Substitutions in a minibinder against a PqqD family protein

The target was a PqqD family protein from the TACK group.

Target sequence: MSKEFYRRACLKAQVKCLVEYHLKESCHLEGNILRDENTNNEYEFSDEAAIVLSFIVDSWMTPQGVVDLLKEEFVIDNEAELLKEIERFFESLVNEGLVEKR

Starting minibinder sequence: NRREYYEREARRYAAMLEQMLPRFKNPKHREKVRKALREAEAAKSSKERRRILQRAVLIFQYILRRGEREAKNGKSYISFGHQ

Backbone model:
């Protein structure tokens, strides 16, 4: 395996850890329901997803930062898997126009 | 205005947490809820108060709904899937 492949993989992973997410100002979370005031659409989330989403309501957060905060209250069996799931979740919300990234 | 919105939400979330307190069987969970209430009272803005309380409501409602099931070392499980 080439050093170039390793270097690209490490840079890619580092970039993903540095990406921060924030709920758009037009979106409001109430319990597990997200309402977008610009479209009048409502989105229902699982209880677990609503907890994760609550960390980016008023704060720019990396997915790793969310995992770290969840560990204060919860046992996490597989942190790497959870990290990937949170990344996919936030990216899906970016694609829906509900979340910003930077 | 925005400050009044955050203050109203913060009051509602605080009331929800206070209503939850007697439902907890685990004194560690009650302590954590009280800590969140104290942190919110010490917060310097209504936005920060709302943030602290909203997060706490979501977490502790979840813990109650799952019956305060202990996973390891007094902590609960969370199983994150898709929505």
């Amino acid at each position: 395996m080439s050093k170039e492949f390793y270097r690209r993989a490490c840079l890619k992973a580092q970039v993903k850890c540095l990406v921060e997410y924030h709920l758009k100002e037009s979106c409001h979370l109430e319990g597990n329901i997200l309402r977008d005031e610009n479209t009048n659409n409502e989105y229902e989330f699982s209880d677990e997803a609503a907890i994760v989403l609550s960390f980016i309501v008023d704060s720019w957060m990396t997915p790793q930062g969310v995992v770290d905060l969840l560990k204060e209250e919860f046992v996490i069996d597989n942190e790497a898997e959870l990290l990937k799931e949170i990344e996919r979740f936030f990216e899906s919300l970016v694609n829906e126009g509900l979340v910003e990234k930077r | 205005n925005r400050r009044e919105y955050y203050e109203r939400e913060a009051r509602r979330y605080a009331a929800m947490l206070e209503q939850m307190l007697p439902r907890f069987k685990n004194p560690k969970h009650r302590e954590k809820v009280r800590k969140a209430l104290r942190e919110a009272e010490a917060a310097k803005s209504s936005k920060e108060r709302r943030r602290i309380l909203q997060r706490a409501v979501l977490i502790f409602q979840y813990i109650l709904r799952r019956g305060e099931r202990e996973a390891k070392n007094g902590k609960s499980y969370i199983s994150f899937g898709h929505q």

All structures and changes in binding described here were computed, not measured.

Round 1 applied I78G/S79Y to the starting design, the first template, and the prediction was a large setback. In the binder's C-terminal loop, I78 had rested against target E48 and F74, whereas glycine only grazed E48. Y79 reached target E48, L82 and E85, but the pose shifted. Binder F80 picked up target I51, L70 and F74, while binder A71 and K75 lost contacts with target K71, F74 and V75. Removing the isoleucine may have loosened the loop, although neither substitution was tested alone.

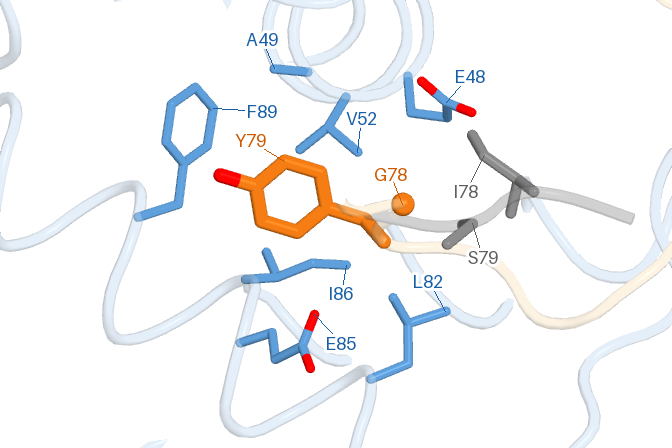
I78G/S79Y near target E48, L82 and E85, with the old binder laid onto the new pose, old side chains in gray, new ones in orange and target residues in blue. Each close-up shows one of several predicted models, with close polar atoms joined by dashes; a bond that most other predictions lack is treated as absent in the text.

In round 2, Y77R did not appreciably alter predicted binding. The binder's loop tyrosine had leaned on target V75, and the arginine instead formed a salt bridge with target D77. One interaction seems to have been traded for another of similar worth, and the template kept its tyrosine.

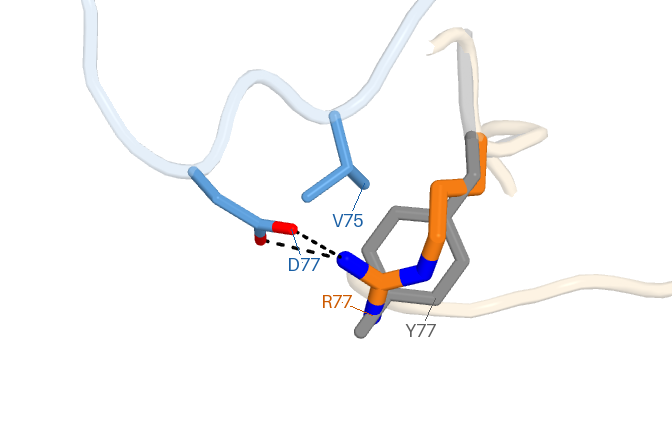
Y77R beside target V75 and D77.

Round 3 swapped in Y77W, and the design ended up a far weaker binder in prediction. Where tyrosine had met target V75, there was no tryptophan contact to compare, because the variant could not be placed reliably on the target. The bulky, rigid indole may have been harder to accommodate than tyrosine or a flexible arginine, but that remained a guess.

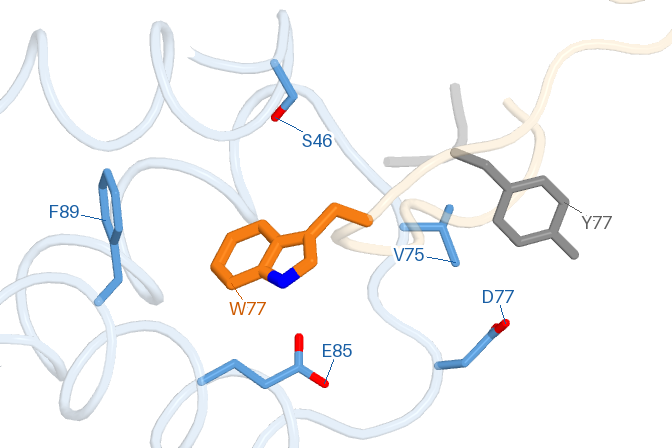
Y77W laid onto the earlier design's pose, with target S46, V75, D77, E85 and F89.

Round 4 tried Q19E/S76A, which seemed to leave predicted affinity intact. Binder position 19, in helix 1, had no lasting contact with the target as either residue. In the loop, A76 kept the serine's contact with target F74 and its backbone hydrogen bond to V75, and added one to the backbone of target E73. Such bonds need no side-chain hydroxyl, which probably explained the tolerance. The pair was not carried forward.

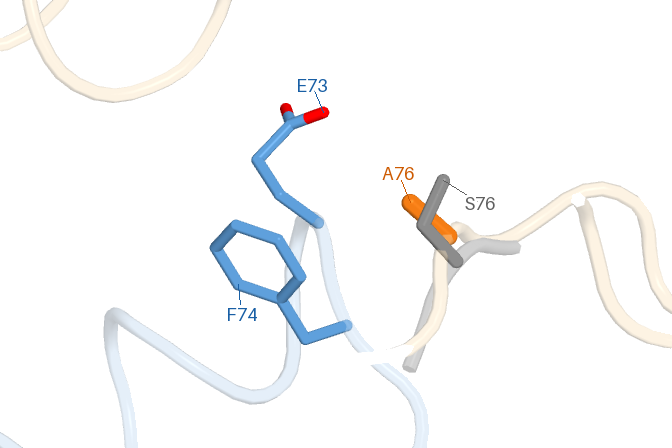
S76A next to target E73 and F74.

Round 5 introduced K75H/I78W, and relative to the template, computed binding deteriorated. The binder's loop lysine had hydrogen-bonded to the backbone of target K71 and lain along E73 and F74, while histidine only skimmed that stretch. W78 extended the isoleucine's contacts to target I51, V52 and L70 and bonded to the backbone of V75, but binder F80 lost target V52 and binder A71 lost V75. Either the missing lysine or crowding by tryptophan could have been responsible.

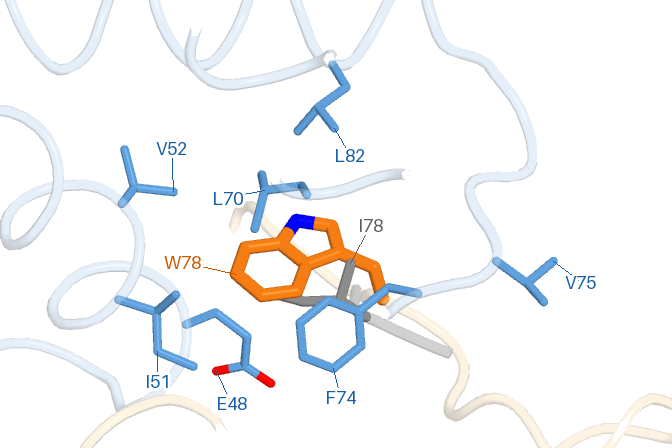
I78W among target E48, I51, V52, L70, F74 and V75.

Once K47R was made in round 6, the modelled interaction with the target was strengthened. In the binder's helix 3, lysine had simply rested against target D58. Arginine kept that contact and formed salt bridges with both D58 and target E25. Its broad guanidinium group can donate hydrogen bonds in several directions, which likely suited these acidic residues. This variant became the template.

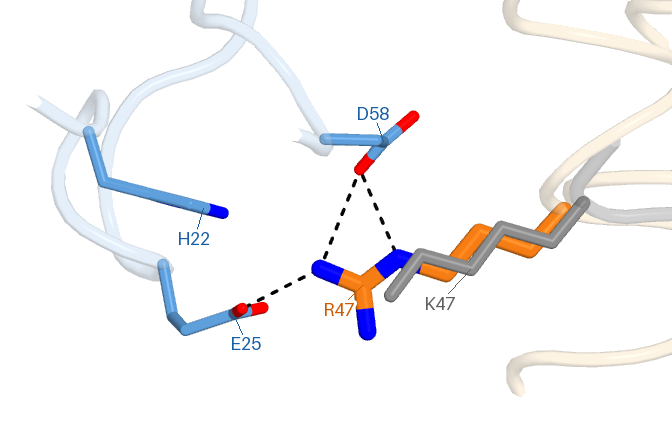
K47R with target H22, E25 and D58.

Round 7, F80P, amounted to a large predicted setback. The binder's loop phenylalanine had been nestled among target E48, A49, V52, L82, E85, I86 and F89, a mostly hydrophobic patch. Proline made only glancing contact with E48 and L82, and earlier in the loop, binder A71 and K75 lost contacts too. The small proline ring probably left the patch uncovered, and its constrained backbone may have disturbed the loop.

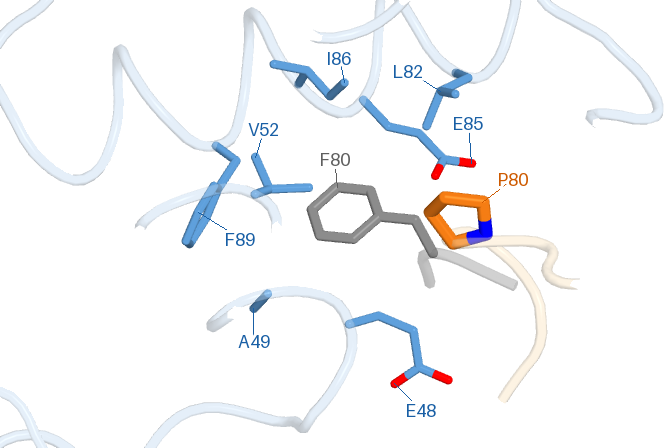
F80P amid target E48, A49, V52, L82, E85, I86 and F89.

In round 8, E9L boosted predicted binding. The glutamate in the binder's helix 1 had sat close to target E30, putting like charges together. Leucine hardly engaged E30, so the benefit more plausibly came from relieving repulsion than from any packing of its own. Binder Y5 also gained a hydrogen bond to target E30, and binder I63 came against target F74. E9L joined K47R in the template.

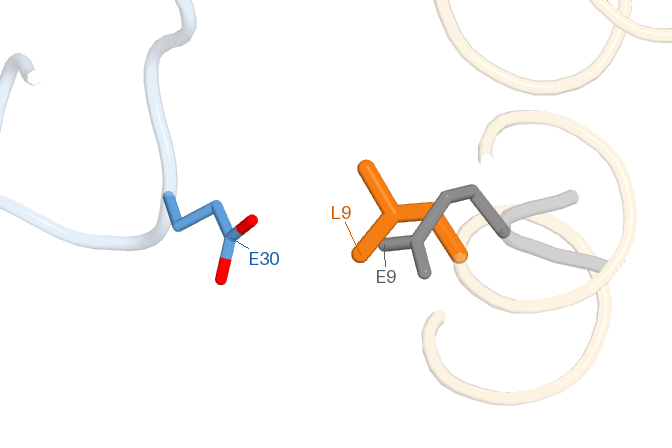
E9L beside target E30.

With S79P swapped in for round 9, the design was predicted to bind much like the template. Serine and proline at this binder loop position each only brushed target E48, so there was apparently little to lose. Binder Y77 gained a hydrogen bond and packing with target D77, without clear benefit, and S79 was retained.

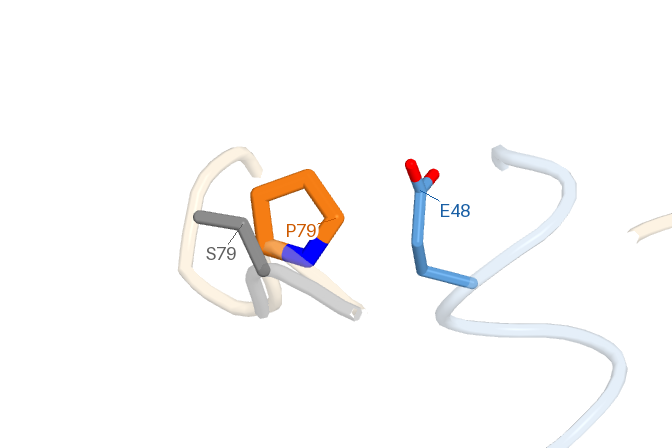
S79P near target E48.

Round 10 tested Y77G, which appeared to diminish computed affinity. In this template, binder Y77 had only light contact with target F74 and V75, and glycine kept a faint one with V75. The bigger change was at binder K75, which lost its hydrogen bond to target K71 and its contacts with E73 and F74. Since arginine had been tolerated at position 77, added loop flexibility was a likelier cause than loss of the aromatic ring.

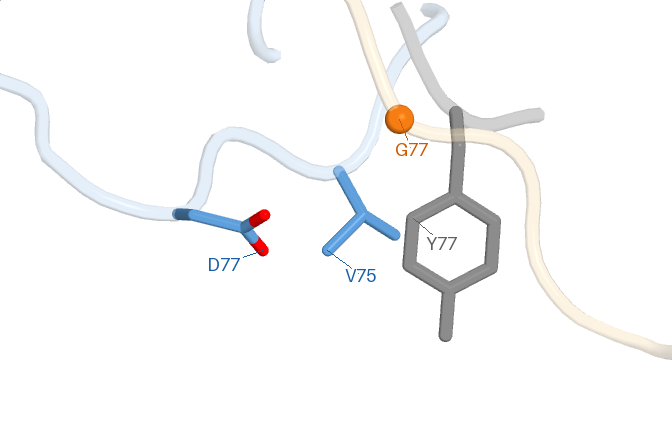
Y77G with target V75 and D77.

For Y13D in round 11, predicted binding fell relative to the template. The tyrosine in the binder's helix 1 had lain at the fringe of target L29 and E30, and aspartate made no consistent contact. Binder R50 exchanged its salt bridge with target D58 for a hydrogen bond to the backbone of target L29. That exchange may have been costly, as may placing a negative charge near target E30 again.

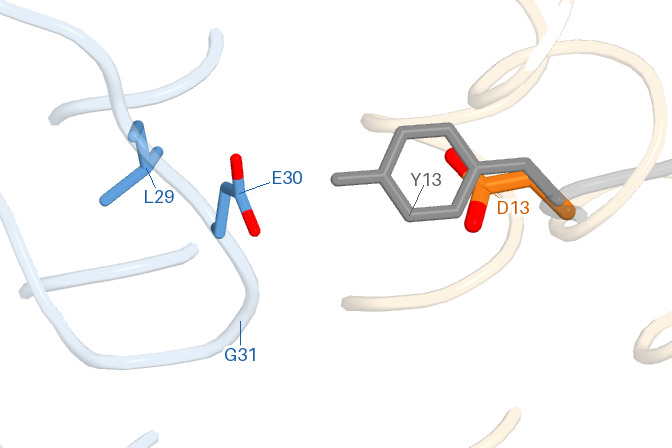
Y13D near target L29, E30 and G31.

Once Y62R was made in round 12, the predicted interaction was undermined. From the binder's helix 3, tyrosine had contacted target D47, E48, I51 and F74 and hydrogen-bonded to E48. Arginine retained D47 and I51 and formed a salt bridge with E48, but no longer met F74. Binder R47 also lost its bridge to target E25. A complementary charge apparently could not replace an aromatic ring on this partly hydrophobic surface.

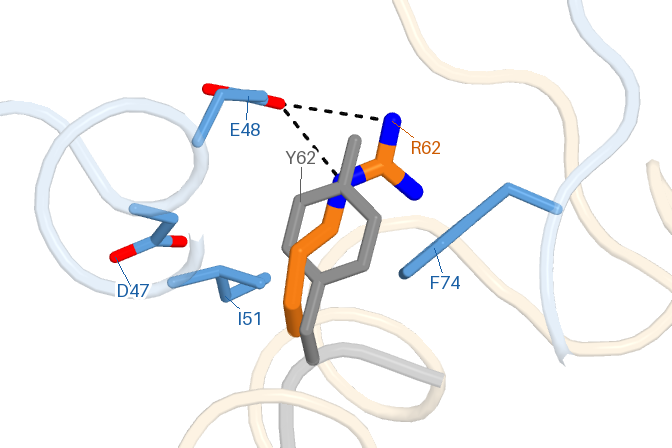
Y62R among target D47, E48, I51 and F74.

Round 13 combined Q54R/Y77R, and the computed result was a large setback. Q54, in the binder's helix 3, had hydrogen-bonded to the backbone of target L29, whereas arginine only grazed L29 and V57. Binder R77 again paired with target D77, but binder Y5 lost its bond to target E30, and binder R47 lost its bridge to E25 and its packing against D58. Y77R alone had been neutral on an earlier template, so Q54R was the likelier cause.

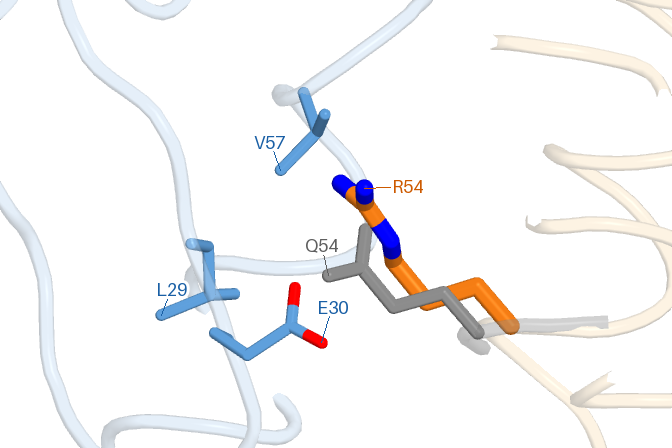
Q54R with target L29, E30 and V57.

In round 14, R55Y reduced predicted binding. Both side chains at this position in the binder's helix 3 lay against target F55, so the local contact did not explain the result. Elsewhere, binder R47 lost its bridge to target E25 and its packing against D58, and binder I59 traded target E73 for I51. Removing a positive charge opposite an acidic surface may also have contributed.

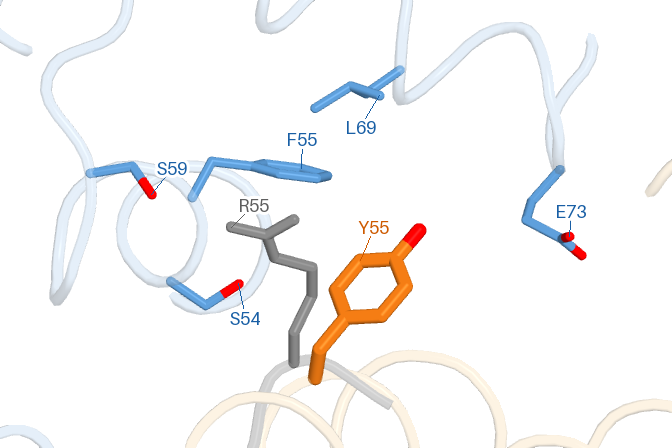
R55Y near target S54, F55, S59, L69 and E73.

Round 15 swapped in L58E/S76A, and the design ended up a stronger predicted binder. In the binder's helix 3, leucine had touched target G31 and A50, and glutamate kept both while also reaching I51 and S54. A76 made the same contacts that serine made in this template. Binder R51 went from resting against target D58 to hydrogen-bonding with its backbone, while binder Y5 and R47 lost their links to target E30 and E25, respectively. The earlier neutral result for Q19E/S76A pointed toward L58E, whose methylene groups and polar tip may have suited this mixed surface, but its effect was never isolated. Both substitutions entered the template.

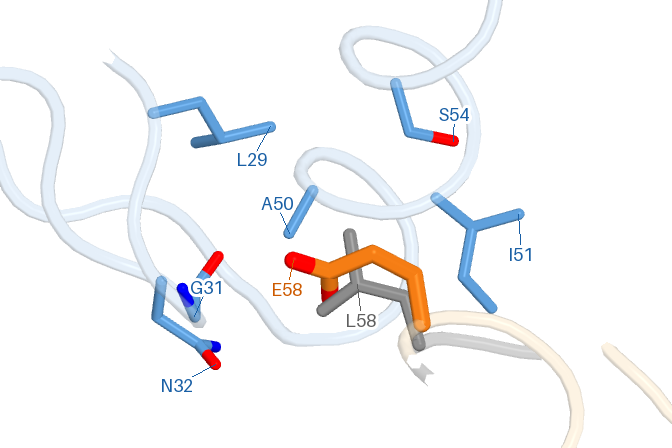
L58E among target L29, G31, N32, A50, I51 and S54.

Round 16 brought R47K/A76T, which seemed to lower modelled affinity. Lysine at binder position 47 still touched target D58 but gave up the salt bridge. Threonine in the loop kept target F74 and the backbone bond to V75 but lost the one to E73, while binder I78 gained a backbone bond to target V75. The decline agreed with the preference for arginine in round 6, leaving the threonine's share unknown.

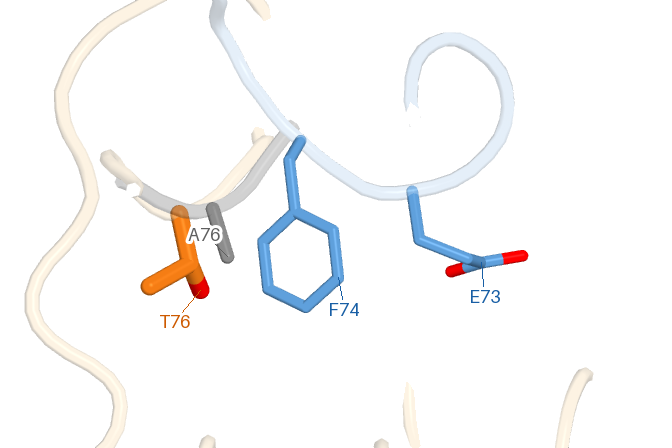
A76T beside target E73 and F74.

With Y6N/F80Y in round 17, predicted binding deteriorated sharply relative to the template. Y6, in the binder's helix 1, had scarcely reached target D58, while binder F80 had occupied the patch around target V52, L82, I86 and F89. The variant yielded no dependable arrangement on the target, so its contacts could not be read. The cost of burying a hydroxyl in that patch was a plausible explanation, though an effect of Y6N on the binder's helix could not be excluded.

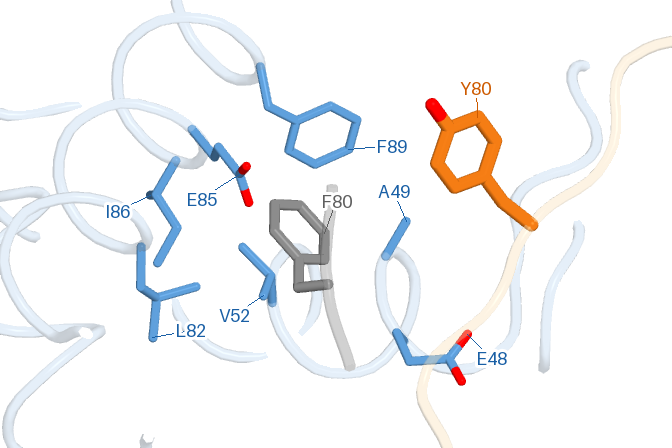
F80Y laid onto the earlier design's pose, with target E48, A49, V52, L82, E85, I86 and F89.

Once Y62K was made in round 18, the computed interaction was severely undermined. The binder's tyrosine had spanned target D47, E48, I51 and F74, and with lysine no trustworthy binding geometry emerged. Together with Y62R, this suggested that the site favored a ring with a hydrogen-bonding hydroxyl over a positive charge. Lysine, lacking even arginine's flat end group, may have been the poorer substitute.

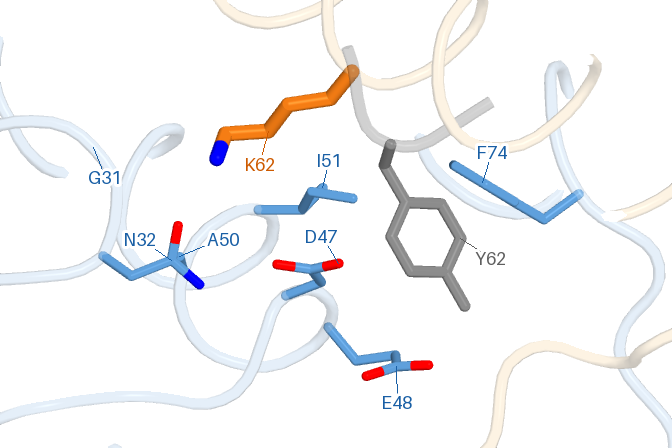
Y62K with target D47, E48, A50, I51 and F74.

The best design overall was the template from round 15, carrying E9L/K47R/L58E/S76A. It was predicted to bind far better than the starting design, and its interface was modelled with confidence.

Final sequence: NRREYYERLARRYAAMLEQMLPRFKNPKHREKVRKALREAEAAKSSRERRRILQRAVEIFQYILRRGEREAKNGKAYISFGHQ

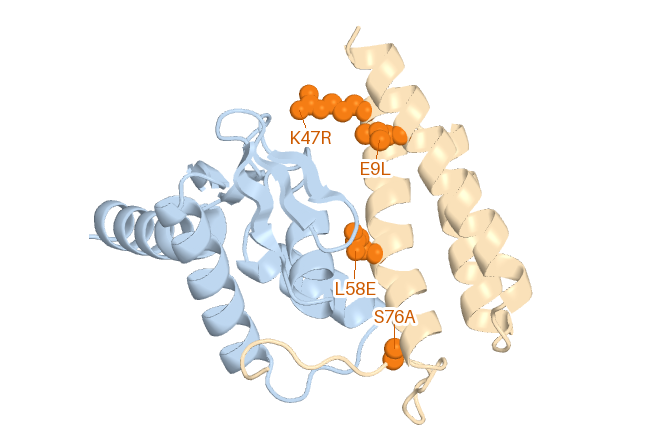
The whole final complex, with the target in pale blue, the binder in pale orange and the side chains of E9L/K47R/L58E/S76A as orange spheres.

The predictions favored a binder that engaged this target mainly through helix 3 and the following loop. They favored phenylalanine at binder position 80 for the hydrophobic patch around target V52, L82, I86 and F89, and tyrosine at 62 for covering target I51 and F74 while bonding to E48. Around these, positive charges met the target's acids: binder R2 paired with E25, R12 with E30, K32 with E73, R47 and R50 with D58, R65 with D47, and R66 with E48. Arginine did better than lysine at binder position 47 and better than tyrosine at 55, and uncharged leucine did better than glutamate at 9. Paired substitutions gave less direct support for binder Q54 and K75, which bonded to the target's backbone, and for E58, I78 and a small residue at 76.

The predictions disfavored acidic side chains near target E30, basic replacements for binder Y62, glycine or tryptophan at 77, and proline at 80. Glycine or tryptophan at binder position 78 and tyrosine at 80 also fared badly, though only alongside other substitutions. Arginine at 77 and proline at 79 were tolerated without a predicted gain. Added positive charge was therefore no general remedy on this acidic surface: it was favored only where it did not displace an aromatic contact with the target's hydrophobic core residues I51 and F74 or, probably, a hydrogen bond to its backbone.